Researcher: Our target is the human enzyme 5'-deoxynucleotidase HDDC2, and the feature that stands out at this site is a tyrosine at the end of a helix, beside a loop that the nanobody also covers. Here are the two starting sequences, each numbered straight along the chain as shown, with no antibody numbering scheme.

Target, HDDC2: MASVSSATFSGHGARSLLQFLRLVGQLKRVPRTGWVYRNVQRPESVSDHMYRMAVMAMVIKDDRLNKDRCVRLALVHDMAECIVGDIAPADNIPKEEKHRREEEAMKQITQLLPEDLRKELYELWEEYETQSSAEAKFVKQLDQCEMILQASEYEDLEHKPGRLQDFYDSTAGKFNHPEIVQLVSELEAERSTNIAAAASEPHS

Starting nanobody: EVQLVESGGGLVQAGESLRLSCAASGSTSFISIMGWYRQPPGKQREGVAAINIGDFTVGAESVKGRFAISKANAKNTVYLQMNSLRPEDTAVYYCKVVKDKDQYWGQGTQVTVSS

In silico complex, binder last:
């Protein structure tokens, strides 16, 4: 008598994990609302954004921060968007209701996981949502830096320098981490050169 | 493959209202965003309003308080309620739907607002 399939990862545990992975996988299909609204031709998904934020967390050095924590914050902070969609500024929903819906989504997603993982992922989301740590504050700046980097890439791909200036304007005064400030300064300098070059038409 | 059918456009007087509808049919699973865009005469197409699967909305500042986007999920239909219309709202209005990462456009419906 040999019952192999039920002894390892079958049943509720493996089925629940598959459901979790399928929900999170929807992030690959949820485009960033801001790009869609601005009629970007091939808007990135939420997962594309989160991935590059995590890479930025790995390579932008700050020895006073827990790098692994920053990477995990980047990968968890927008997971609720697989249920509620990308959270653009919402004119129709009060701040408290927006938070309630995101929290409900996070509980729904994480309840598919064993207790220890459920707590871990929920606490990462909450840490980011409340901006309660230096890591969360740093990752918030990565979020905004990644957005303007992406905007410059869209401007280049579409040959429309400066078209997405409103995304840059929305980050005014929000960068204070020295390494991020240096990176943003370089990005803005390169972008200014591209805008100036486009204004210099090849004819007189 | 998604087909979009817009309706509700027409000629109206300034101050009046119109309601645009856009019904999506075909392969409509995984629609994440629905939106309205407009192209005024001689101008570039611009965003008017968009709504996501969680009913969060964004909209152009120029129409804030006058236009409202909504949807009926069971019908895969997005609406644009346009109140207090002005001559500068005259444009061809286009529905857009995002399925996965692909964007689909309607054929457009004319809205003309006379003074």
């Amino acid at each position: 008598m040999a019952s192999v399939s039920s002894a390892t990862f079958s049943g509720h545990g493996a089925r629940s994990l598959l459901q979790f992975l399928r929900l999170v996988g929807q992030l690959k299909r949820v485009p960033r609302t801001g790009w869609v609204y601005r009629n970007v031709q091939r808007p990135e998904s939420v997962s594309d954004h989160m991935y590059r934020m995590a890479v930025m967390a790995m390579v932008i050095k700050d020895d006073r921060l827990n790098k692994d924590r920053c990477v995990r914050l980047a990968l968890v902070h927008d997971m609720a968007e697989c249920i509620v969609g990308d959270i653009a500024p919402a004119d129709n929903i009060p701040k408290e209701e927006k938070h309630r819906r995101e929290e409900e989504a996070m509980k729904q997603i994480t309840q598919l996981l064993p207790e220890d993982l459920r707590k871990e992922l929920y606490e990462l989301w909450e840490e980011y949502e409340t901006q309660s740590s230096a890591e969360a504050k740093f990752v918030k700046q990565l979020d905004q830096c990644e957005m303007i980097l992406q905007a410059s890439e869209y401007e280049d791909l579409e040959h429309k320098p400066g078209r997405l200036q409103d995304f840059y304007d929305s980050t005014a005064g929000k960068f204070n981490h020295p390494e991020i400030v240096q990176l943003v300064s370089e990005l803005e300098a390169e972008r200014s050169t591209n805008i100036a070059a486009a204004a210099s038409e090849p004819h007189s | 493959e998604v087909q979009l059918v817009e309706s509700g456009g027409g000629l109206v007087q300034a101050g009046e209202s119109l309601r645009l509808s856009c019904a999506a049919s075909g392969s409509t699973s995984f629609i994440s965003i629905m939106g309205w865009y407009r192209q005024p005469p001689g101008k570039q197409r611009e965003g008017v309003a968009a709504i996501n699967i969680g009913d969060f909305t964004v909209g152009a500042e120029s129409v804030k308080g006058r236009f409202a986007i909504s949807k009926a999920n069971a019908k895969n239909t997005v609406y644009l309620q346009m109140n207090s219309l002005r001559p500068e709202d005259t444009a061809v209005y286009y529905c857009k739907v995002v399925k996965d990462k692909d964007q689909y456009w309607g054929q457009g419906t004319q809205v003309t607002v006379s003074s």

The tyrosine is target Y37. What surrounds it, and how does the nanobody meet it?

Modeller: Target Y37 has greasy neighbors, V36 and P31, and a polar loop, N39 to P43. The binder's own Y37 and V58 pack on it. Farther off, target V84, I87 and I93 form a second greasy patch beside R101. There are charged pairs too: binder K101 with target D48, and binder D100 with target R29. Every structure and every binding outcome in this discussion is computed, a model's prediction and not a laboratory measurement.

Researcher: Take the first mutant, S32->W in CDR1. What does the serine do, and does a large aromatic fit there?

Modeller: Binder S32 is small and packs on target P31. The mutant is far inferior by the score, so the starting design remains the running best. W32 does reach more of the target: it packs on R29, V30, P31 and G85 and hydrogen-bonds to the backbone of R29. But binder I33 loses its packing on P31, and N52 loses its hydrogen bond to the backbone of D86. The likely reason is bulk, with the large ring disturbing neighbors that were already well placed.

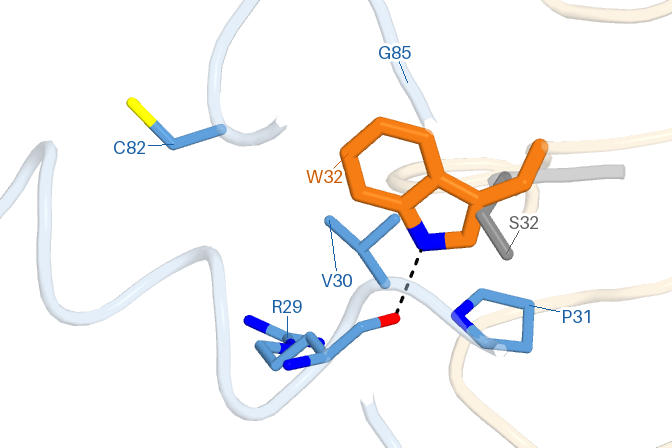
S32->W with target R29, V30, P31, C82 and G85; the old side chain is gray, the new one orange and the target blue. These views use one predicted model apiece and draw its polar contacts as dashes; the discussion ignores those that don't recur across predictions.

Researcher: Now CDR2, with F56->V. Both side chains are greasy, so is the smaller one enough?

Modeller: Binder F56 packs on target V84, I87, I93 and R101. Shrinking it to valine is predicted to be strongly deleterious, and the mutation is dropped. V56 still packs on I87 and I93 but no longer on V84 or R101, and the backbone hydrogen bond from binder D55 to target N92 disappears. Valine is probably too small to fill the space the phenylalanine ring occupies.

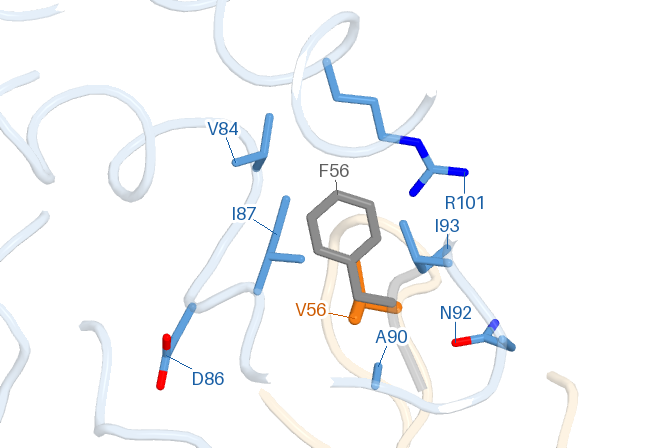
F56->V, with target V84, D86, I87, A90, N92, I93 and R101.

Researcher: G59->T is next, at the end of CDR2. Glycine has no side chain, so what is there to change?

Modeller: Little, since binder G59 only grazes target Y37 and D91. The mutation is predicted to be neutral, and the running best stays as it is. T59 hydrogen-bonds to D91 through both its backbone and its side chain. Those bonds bring no predicted gain, perhaps because polar groups at an interface must give up water to form them.

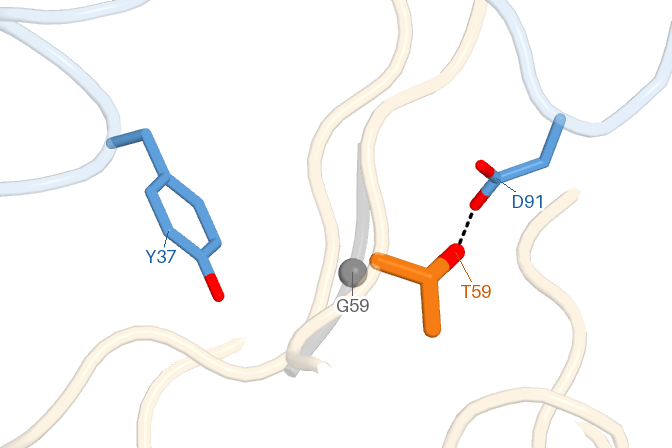
G59->T, with target Y37 and D91.

Researcher: And G59->W, the largest side chain at that same glycine?

Modeller: The starting point is the same light touch on Y37 and D91. This mutant is inferior by the score and isn't kept. W59 packs on target N92, and binder F56 picks up target K98. In exchange, D55 loses its backbone hydrogen bond to N92, T57 its packing on N92, and Q103 its packing on P43. Size is the likely problem, as the indole seems to displace contacts around it.

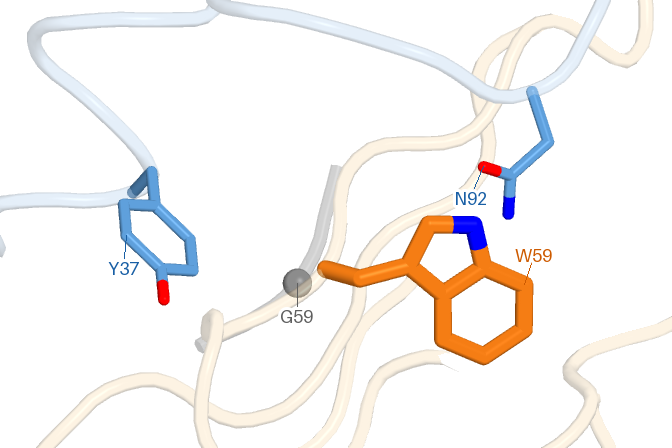
G59->W, with target Y37 and N92.

Researcher: Consider A50->L, also in CDR2. What does the alanine reach?

Modeller: Binder A50 makes only slight contact with target Y37. The leucine mutant is superior by the score, so L50 is carried forward in the new running best. L50 packs on both V36 and Y37, while binder I53 gains packing on V84 and F56 on K98. The simplest inference is that a larger greasy side chain covers greasy target surface that alanine leaves open.

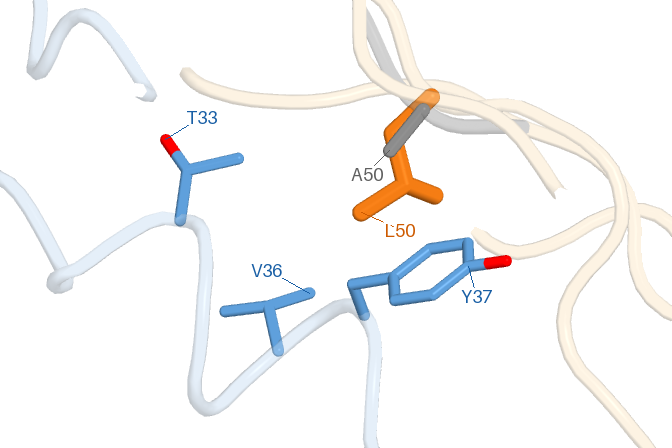
A50->L, with target T33, V36 and Y37.

Researcher: From that background, L50->M keeps the side chain greasy and about as large. Does the exact shape matter?

Modeller: L50 packs on target V36 and Y37. Methionine there is expected to hurt, so leucine stays. Oddly, M50 packs on the same two residues, and binder Y37 even gains a hydrogen bond to the backbone of target Y37. The contacts don't account for the drop; a difference in shape or flexibility is possible, but nothing here shows it.

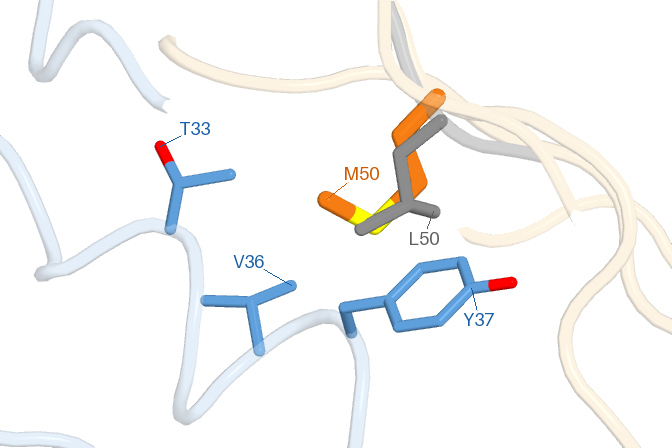
L50->M, with target T33, V36 and Y37.

Researcher: Back to CDR1 for F30->Q, which swaps an aromatic ring for a neutral polar chain. What does F30 hold on to?

Modeller: Binder F30 packs on target R29. The model sees no real difference between the two, and phenylalanine remains in the running best. Q30 also packs on R29, though binder I53 loses its packing on V84. Since a polar chain does about as well, the ring itself doesn't seem essential here.

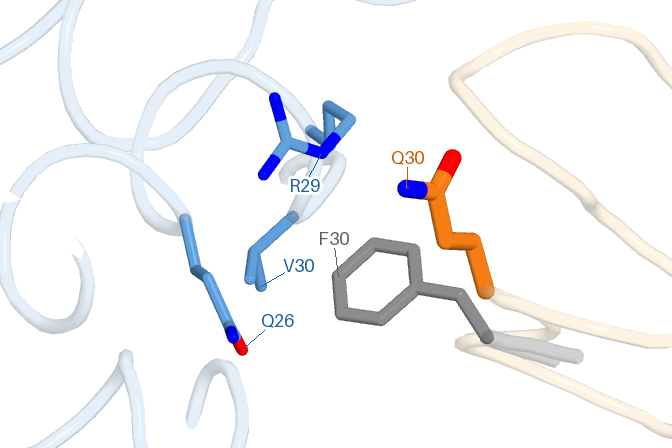
F30->Q, with target Q26, R29 and V30.

Researcher: Same position, but with a negative charge: F30->D. How does that compare?

Modeller: Again the residue being replaced packs on target R29. The aspartate mutant is predicted to be beneficial, and D30 joins L50 in the running best. The contacts wouldn't suggest it: D30 scarcely meets R29, I53 loses its packing on V84, and the salt bridge between binder D100 and R29 is gone from the model. One plausible reason is general charge attraction, an acid placed near a basic arginine, which would also fit the flat result for neutral glutamine. No direct salt bridge from D30 supports it, so treat it as tentative.

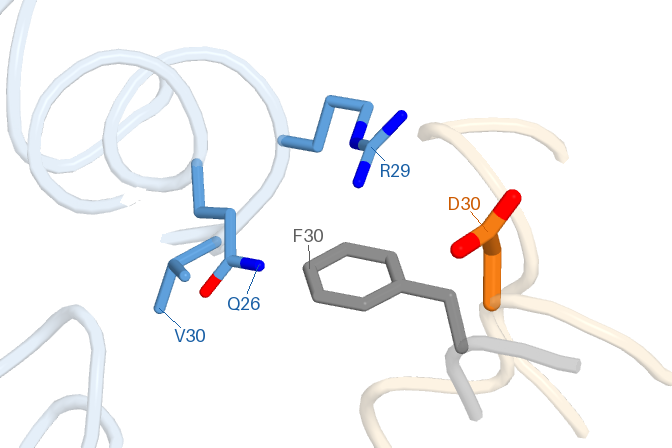
F30->D, with target Q26, R29 and V30.

Researcher: Then T57->N in CDR2, one polar residue for another. What does T57 contribute at this stage?

Modeller: In the current model, binder T57 lies only lightly against target D91 and N92. Asparagine is inferior by the score, and threonine is retained. N57 keeps a faint contact with D91 and none with N92, and binder N52 loses its packing on G85. Those are small changes, and they explain the result only in part.

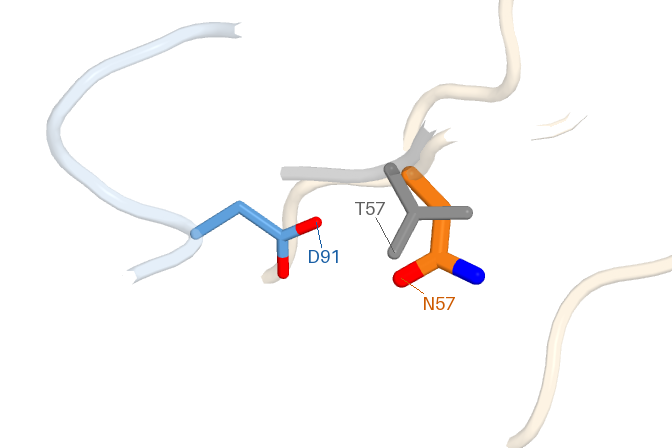
T57->N, with target D91.

Researcher: G59->W comes round again, now with L50 and D30 in place. Does the new background change the answer?

Modeller: G59 now has just a slight contact with target Y37. The tryptophan is once more predicted to be deleterious, and glycine stays. This time W59 also only brushes Y37, while the binder's Y37 packs on target Y37 and hydrogen-bonds to its backbone. So a large side chain is added with almost no contact of its own, which may be why it doesn't pay.

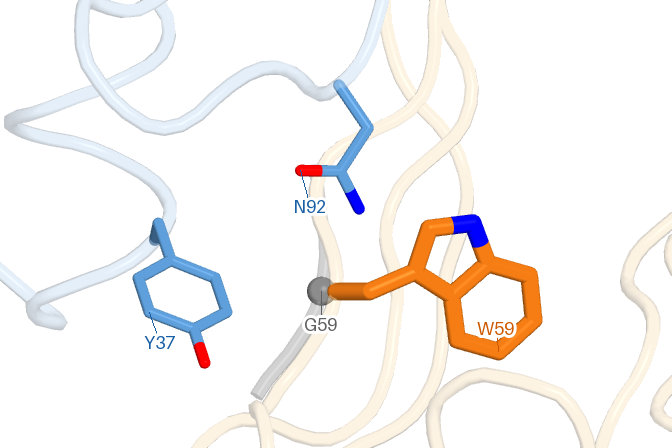
G59->W in the later background, with target Y37 and N92.

Researcher: What about G54->S, a small polar addition in the middle of CDR2?

Modeller: Binder G54 makes a backbone hydrogen bond to target R101. Adding the serine side chain is predicted to be neutral, so the running best doesn't change. S54 keeps that bond, packs on V84 and hydrogen-bonds to its backbone, and the salt bridge from D100 to R29 returns. Against this, N52 and I53 lose their packing on G85, and F56 loses V84. The gains and losses plausibly cancel.

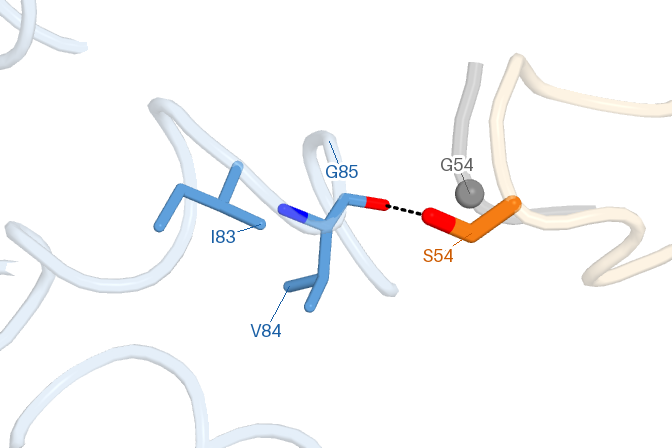
G54->S, with target I83, V84 and G85.

Researcher: Return to F56, this time with F56->N. Could hydrogen bonds replace the ring?

Modeller: F56 still packs on target V84, I87, I93 and R101. The asparagine mutant is far inferior by the score, and F56 remains. N56 does form hydrogen bonds, to R101 and to the backbone of V84, and it packs on I87 and I93. Even so, a small polar side chain is probably a poor match for a mostly greasy patch, and those bonds don't seem to make up for the lost ring.

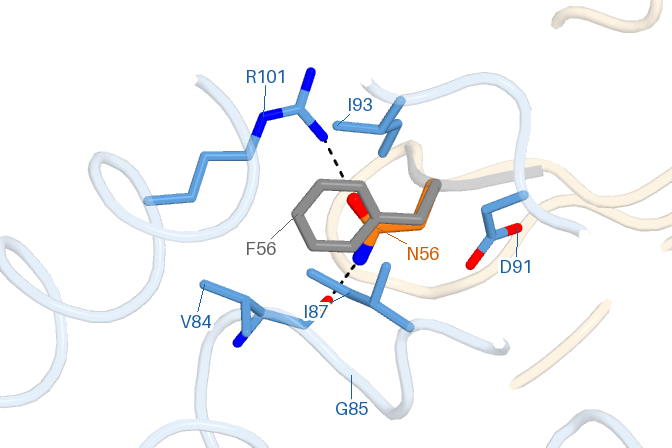
F56->N, with target V84, G85, I87, D91, I93 and R101.

Researcher: In CDR3, K96->L trades a charged chain for a greasy one. What is the lysine bonded to?

Modeller: Binder K96 hydrogen-bonds to target N39 and to the backbone of V36. Replacing it is expected to hurt badly, and the lysine is kept. L96 has only a glancing contact with V36, and binder W105 loses its packing on N39. Leucine can't form hydrogen bonds with its side chain, so losing both is the likely cause.

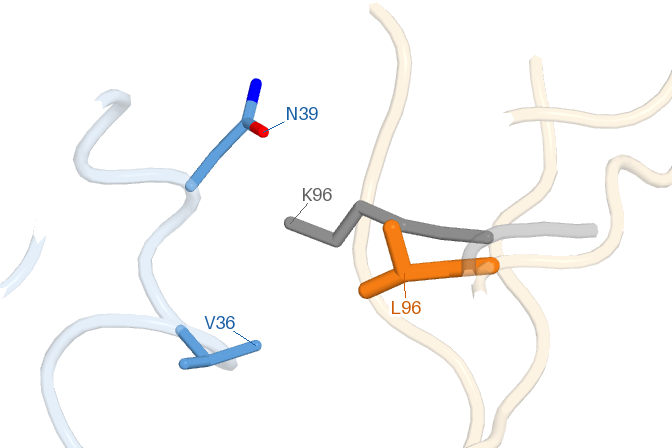
K96->L, with target V36 and N39.

Researcher: T57->P puts a rigid residue into CDR2. Does the loop tolerate it?

Modeller: T57 has only its light contacts with D91 and N92 to lose. Yet the mutant falls far behind the running best by the score, and threonine stays. P57 packs on target I93, and binder V58 gains packing on A88, so the contacts alone would not predict the drop. Proline restricts the backbone, and a strained or shifted loop is a reasonable guess.

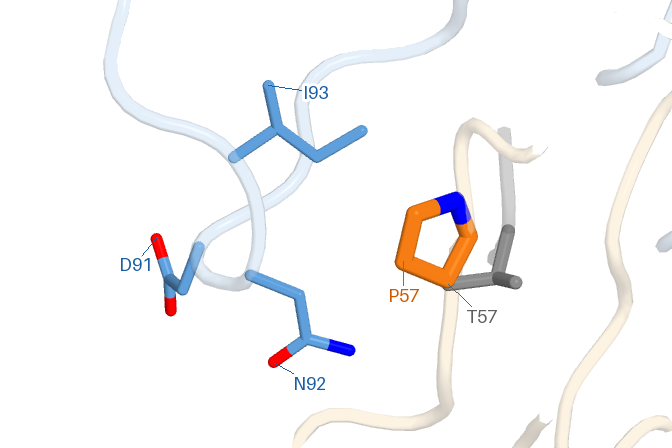
T57->P, with target D91, N92 and I93.

Researcher: Another aromatic at the glycine, G59->Y. Does a hydroxyl on the ring help?

Modeller: G59 starts from its slight contact with target Y37. Tyrosine is inferior by the score, so glycine holds. Y59 packs on D91 and makes a backbone hydrogen bond to it, and binder K64 forms a salt bridge with D91. Meanwhile N52 and I53 both lose their packing on G85. As with tryptophan, bulk is the probable fault.

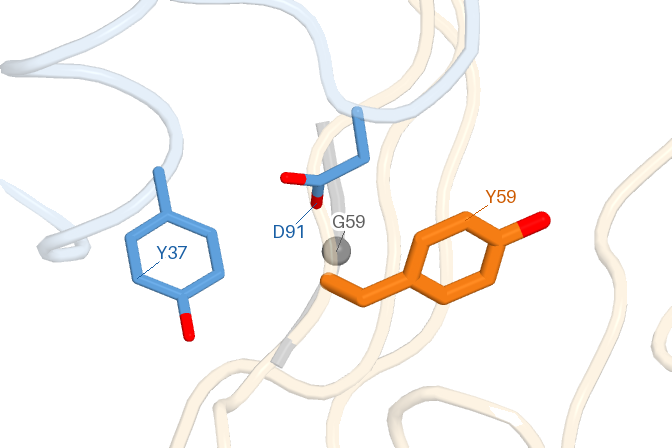
G59->Y, with target Y37 and D91.

Researcher: And F56->R, which brings length and a positive charge to that greasy patch?

Modeller: The ring being removed packs on V84, I87, I93 and R101. Arginine is predicted to be strongly deleterious, and the running best keeps F56. R56 turns to other partners: a salt bridge with target E102, a hydrogen bond to the backbone of G85, and packing on I87, K98 and E102. The packing on V84, I93 and R101 is gone. A positive charge near R101 and K98 is likely unfavorable, and the new salt bridge doesn't appear to compensate.

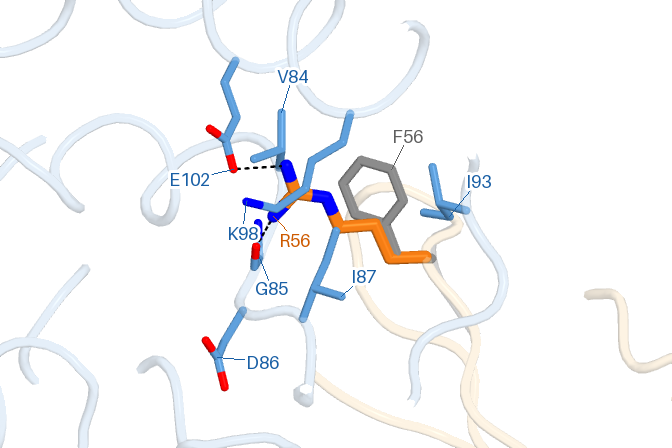
F56->R, with target V84, G85, D86, I87, I93, K98 and E102.

Researcher: That was the last mutant. Which design stands at the end?

Modeller: The one carrying A50->L and F30->D. It is predicted to be far superior to the starting design, and its modelled pose is a confident one.

Final nanobody: EVQLVESGGGLVQAGESLRLSCAASGSTSDISIMGWYRQPPGKQREGVALINIGDFTVGAESVKGRFAISKANAKNTVYLQMNSLRPEDTAVYYCKVVKDKDQYWGQGTQVTVSS

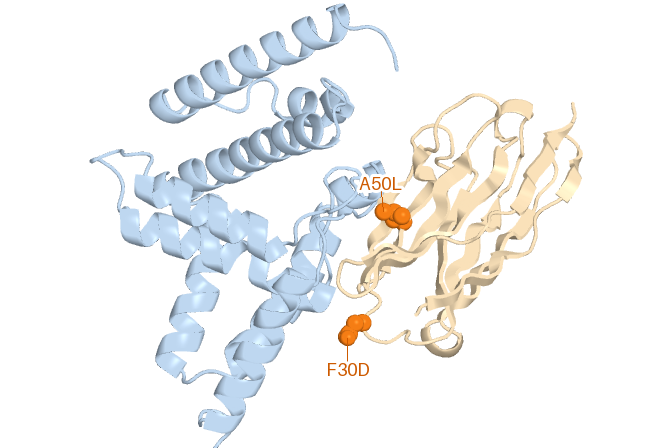
The whole final complex, with the target pale blue, the binder pale orange, and the side chains changed from the start, D30 and L50, as orange spheres.

Researcher: So what does this target want from a binder, and where?

Modeller: The predictions favor a large aromatic at position 56, against target V84, I87, I93 and R101. Valine, asparagine and arginine all fall far short there, so neither a smaller greasy chain nor new polar bonds look like a substitute. At 50 they favor leucine over V36 and Y37, ahead of both alanine and methionine. At 96 they favor lysine, bonded to N39 and the backbone of V36, though leucine is the only alternative tried.

Researcher: And at the edges?

Modeller: Near R29, position 30 favors an acid over phenylalanine, with glutamine no better than the ring; attraction of charge is the tentative reason. Position 32 favors small serine over tryptophan. Position 57 favors threonine, with asparagine worse and proline much worse. Position 59 accepts glycine or threonine but not tryptophan or tyrosine, and 54 accepts glycine or serine.

Researcher: What about the contacts that no mutant tests?

Modeller: Binder I33 and V98 pack on the greasy surface around P31 and V36, K101 pairs with D48, and Q103 hydrogen-bonds to the backbone of V40 and Q41. They look useful in the model, but their importance is only inferred. The broad lesson the predictions favor is to fill the greasy patches with side chains of the right size, keep the lysine's polar bonds, and avoid bulk where the loop already fits closely. And don't just count contacts: several mutants gain some and are still predicted to bind worse.